Mutations at a nanobody's interface with 3-hydroxyacyl-CoA dehydrogenase

The target, 3-hydroxyacyl-CoA dehydrogenase (possibly a single domain of it): MRQDRFAGLHFFNPVPMMKLVEVIKTPMTSQKTYESLIDFTKALGKHPVSCKDTPGFIVNRLLVPYLMEAVRLYERGDASMEDIDTSMKLGAGYPMGPFELLDYVGLDTVKFILDGWYETDAKNPLFQPVMSLKKLVAENKLGKKTGEGYYKYK

The starting binder, a 123-residue nanobody: EVQLVESGGGLVQAGGSLRLFCAASGFTHDLDTTSWLRQAPGKRREWVALIDSEGSTRYADSVKDRFTISRDNAKNTVSLQMNSLKPEDTAIYFCARYNFYDRGGGSLVLVYWGQGTQVTVSS

The site combined a target strand, F6 to H10, flanked by R5 and F11, with a helix running from K32 to L44. The binder's CDR3 loop paired with the strand through backbone hydrogen bonds, while side chains from all three CDRs and the framework met the helix. Numbering is sequential along each chain and follows no antibody scheme. All structures and binding effects were predicted, so experiments might show something different.

Each variant was built on the working design, the best one so far. The first carried L110->E, replacing a CDR3 leucine that lay against target R5 and F6. The model predicted greatly improved binding, and this became the working design. The glutamate kept the F6 contact, binder Y112 settled against R5, and binder R45 no longer sat near the like charge of target K32. An acid plausibly suited the neighborhood of target R2 and R5, although it formed no salt bridge with either.

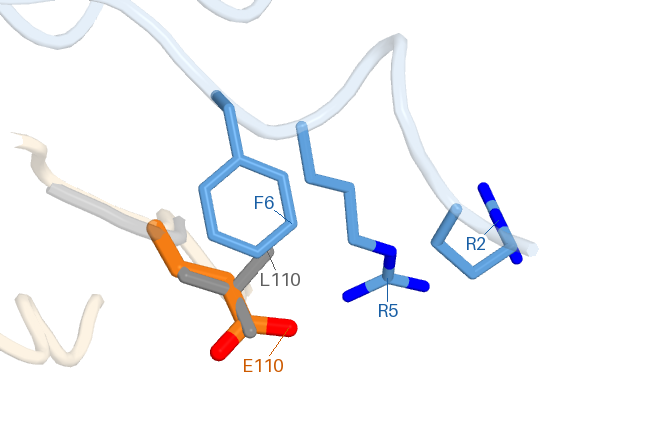
L110->E, with the old side chain in gray, the new one in orange, and target R2, R5 and F6 in blue. Only one of the repeated predictions is pictured each time, with dashes for its possible hydrogen bonds; the text counts only contacts that most of the models share.

Y112->I replaced the CDR3 tyrosine that now rested on target R5. With this mutation, predicted binding stayed about level, and the tyrosine was retained. Isoleucine hardly reached R5, while binder E1 gained a salt bridge to target R2, possibly offsetting the loss.

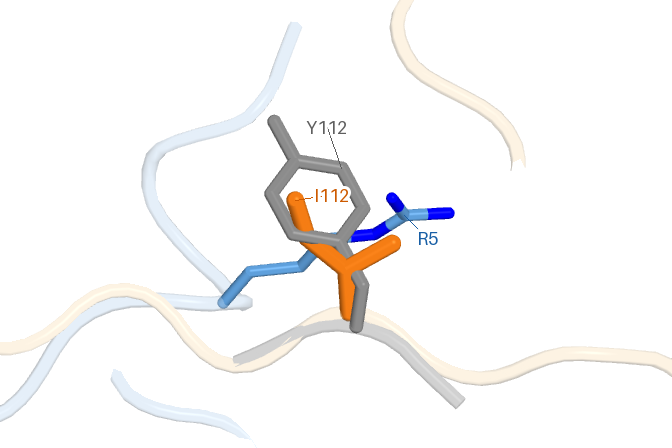
Y112->I beside target R5.

G105->Y put a ring on a CDR3 glycine whose backbone hydrogen-bonded to target H10. The computed outcome was no real change in binding, so glycine stayed. The hydrogen bond survived and the tyrosine reached target F112, an extra contact that apparently added little.

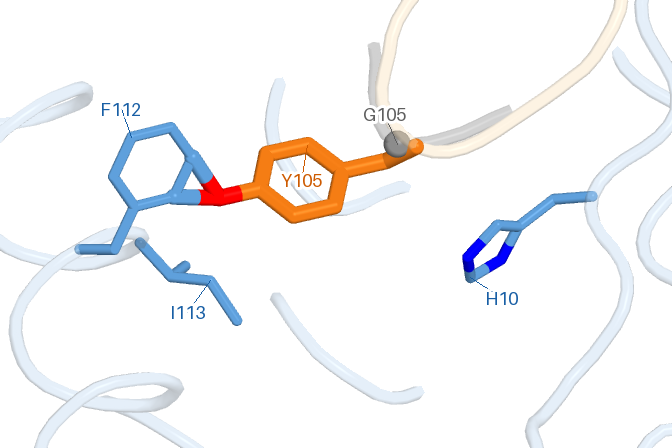
G105->Y with target H10, F112 and I113.

Y98->M exchanged a CDR3 tyrosine lying on L37 and F40 of the target helix. The model suggested that binding would be much the same, and the mutation was set aside. Methionine touched both residues and also target S36, so a flexible nonpolar chain seemed able to stand in for the ring.

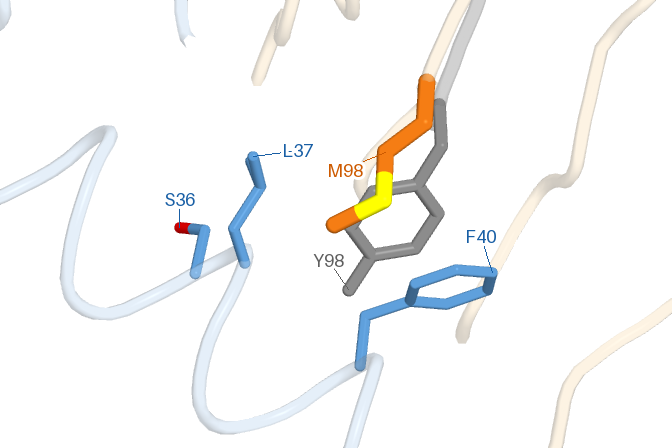
Y98->M with target S36, L37 and F40.

S107->L altered a CDR3 serine paired, backbone to backbone, with target L9. Once introduced, it had no appreciable effect on predicted binding and was not kept. Leucine preserved the pairing and met target F11, so merely reaching that ring appeared insufficient for a gain.

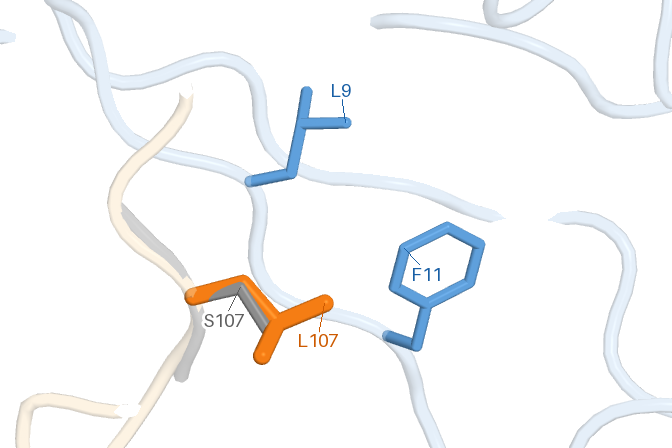
S107->L with target L9 and F11.

V111->G removed a CDR3 side chain nestled against target T33 and L37, at a position whose backbone bonded to that of target R5. The model reported severely impaired binding, and valine stayed. No reliable pose emerged from which to read new contacts. Glycine probably cost both nonpolar packing and the stiffness that a branched residue lends a strand.

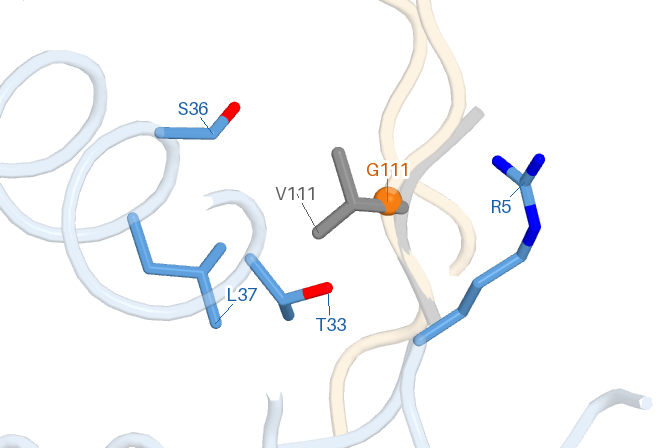
V111->G with target R5, T33, S36 and L37.

L50->T + Y101->M changed a CDR2 leucine touching target A43 and L44, and a CDR3 tyrosine touching target F6. Predicted binding fell sharply, and neither was carried forward. Threonine only grazed A43, methionine still met F6, and binder Y98 gained a hydrogen bond to target S36. Poorer coverage of the helix or the loss of an aromatic partner for F6 could have been responsible, but the two were not tested separately.

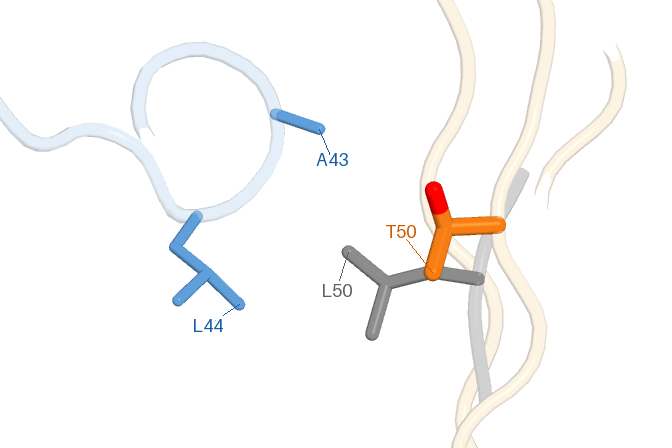
L50->T with target A43 and L44.

V109->M + Y112->R changed two CDR3 residues. The valine had paired with the backbone of target A7 and touched L9 and L37, while the tyrosine lay on target R5. The outcome was a large predicted loss of binding, and the pair was dropped. Methionine kept the valine's contacts and reached target F40, which binder F100 stopped touching. Arginine placed a positive charge against R5. Crowding, repulsion or both may have outweighed the additions: salt bridges from binder E1 to target R2 and R5, and contact between binder E110 and R5.

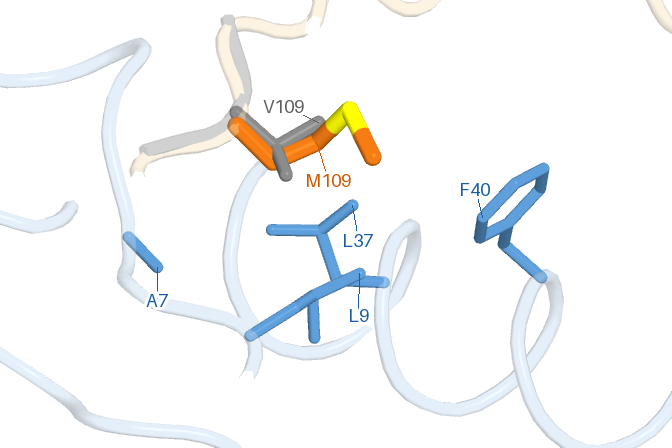
V109->M with target A7, L9, L37 and F40.

L50->M + S107->Y revisited the leucine on target A43 and L44 and the serine paired with target L9. The model indicated that binding would improve, and both mutations entered the working design. Methionine added target F40 to the leucine's contacts, while tyrosine kept the backbone pairing and lay against target F11. Fuller coverage of the helix and contact between aromatic rings were both plausible contributors, though this variant could not divide the credit.

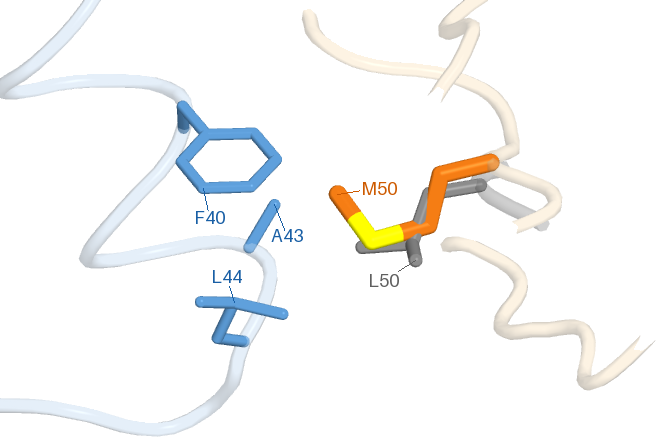
L50->M with target F40, A43 and L44.

G106->Y enlarged a CDR3 glycine that only brushed target L9 and H10. When introduced, it improved predicted binding, and it joined the working design. The ring lay against target G8, H10 and F57, although binder G105 lost its hydrogen bond to H10. Because G8 has no side chain, it probably left room for the tyrosine to cover unused surface.

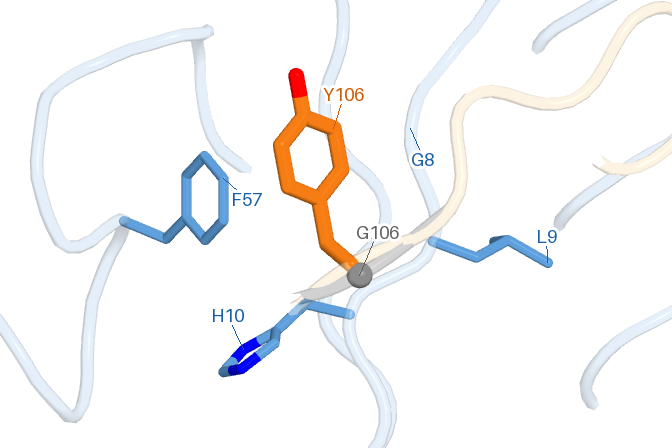
G106->Y with target G8, L9, H10 and F57.

Y112->W enlarged the binder ring resting on target R5. The model returned essentially unaltered binding, so tyrosine remained. Tryptophan touched target R2 as well as R5, but wider contact with these flexible side chains seemed to be worth little.

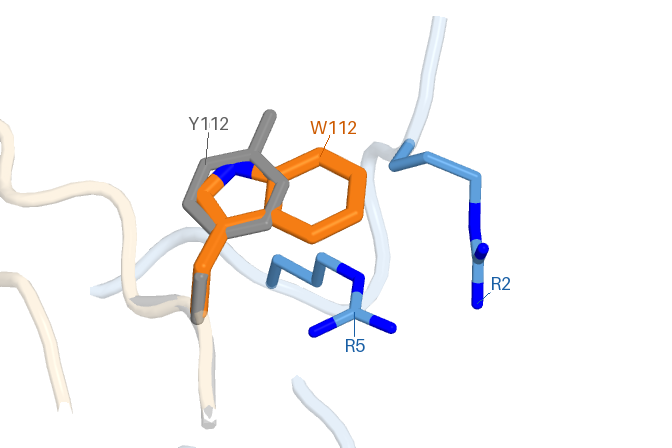
Y112->W with target R2 and R5.

T33->V swapped a hydroxyl for a methyl group in the binder's CDR1, where threonine touched target F40. Predicted binding held steady, and the mutation was not adopted. The similarly shaped valine made the same contact, suggesting that the hydroxyl mattered little.

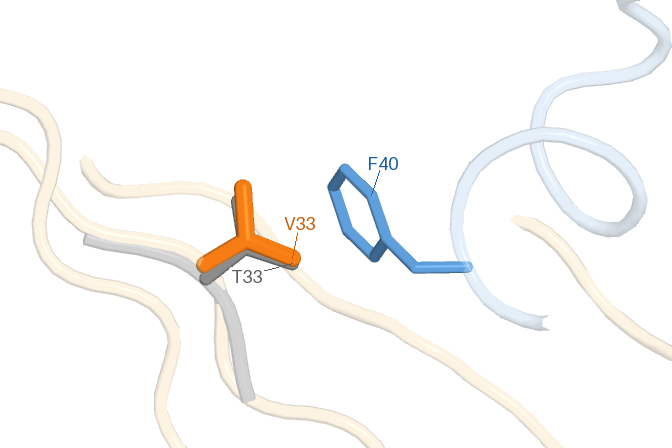
Binder T33->V beside target F40.

E110->W replaced the CDR3 glutamate lying against target F6. The computed result was a loss of binding, and glutamate was kept. Tryptophan spread across target M1, R5 and F6, and binder W113 also met R5. However, binder Y101, Y106 and Y112 lost their contacts with target F6, G8 and R5, respectively. Like the original leucine, tryptophan offered no negative charge and may have kept Y112 away from R5.

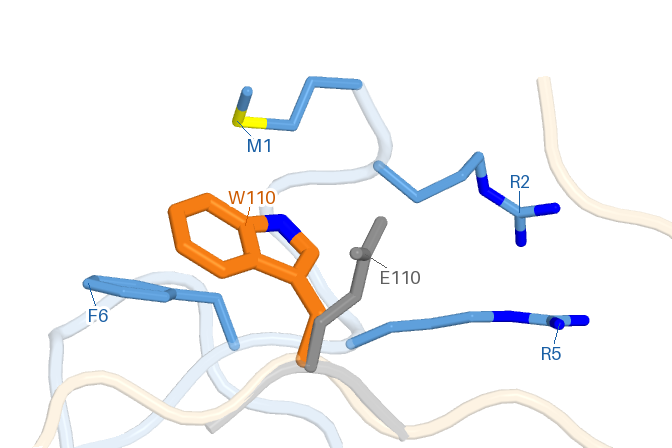
E110->W with target M1, R2, R5 and F6.

Y107->I removed the CDR3 ring on target F11, at the position paired with target L9. The prediction was that binding would weaken, so tyrosine stayed. The backbone bond persisted, but the F11 contact vanished. Elsewhere, binder V111 lost target T33, while binder L37 and Y106 reached target D39 and I24, respectively. Together with the neutral leucine variant, this suggested that an aromatic ring made better use of F11 than an aliphatic chain.

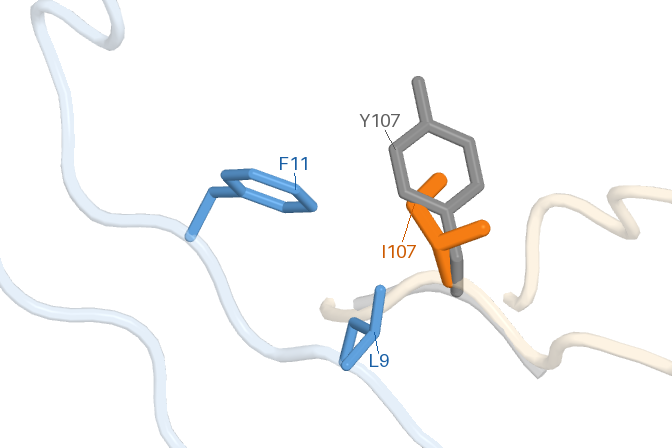
Y107->I with target L9 and F11.

Y112->I again replaced the tyrosine on target R5, now in a binder carrying M50, Y106 and Y107. In this setting it left predicted binding about the same and was not kept. Isoleucine scarcely touched R5, and this time no new salt bridge appeared, suggesting that the ring's contact was dispensable.

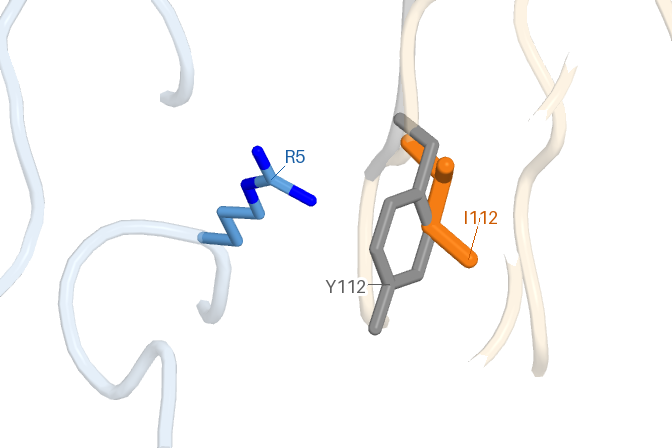
Y112->I with target R5.

The best design overall carried L50->M + G106->Y + S107->Y + L110->E. Its interface was modelled with confidence, and it was predicted to bind far better than the starting nanobody.

Its sequence: EVQLVESGGGLVQAGGSLRLFCAASGFTHDLDTTSWLRQAPGKRREWVAMIDSEGSTRYADSVKDRFTISRDNAKNTVSLQMNSLKPEDTAIYFCARYNFYDRGGYYLVEVYWGQGTQVTVSS

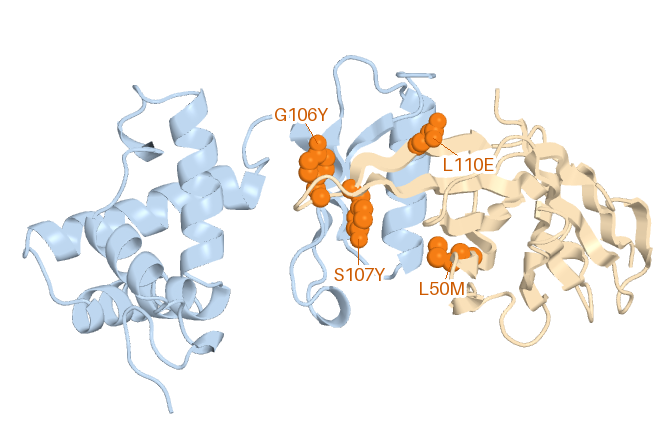
The whole final complex, with the target in pale blue, the binder in pale orange, and side chains that differ from the start as orange spheres.

Against this target, the predictions favored a CDR3 paired through the backbones of binder positions 107, 109 and 111 with target L9, A7 and R5. Compact valines at 109 and 111 faced target L37, and tyrosines at 106 and 107 covered the surface around target G8, H10, F57 and F11. At binder position 110, near the target's arginines, glutamate was preferred to leucine or tryptophan. The helix around target F40, A43 and L44 was covered mainly by nonpolar and aromatic groups, including binder W47, M50, Y98 and F100, with binder R58 hydrogen-bonding to its backbone. Binder positions 33, 98, 105 and 112 tolerated the single mutations tried, without a predicted gain.

The predictions argued against glycine at binder position 111, bulky hydrophobic residues at 110 and isoleucine at 107. Threonine at 50 with methionine at 101, and methionine at 109 with arginine at 112, were strongly disfavored too, though those warnings applied only to the pairs.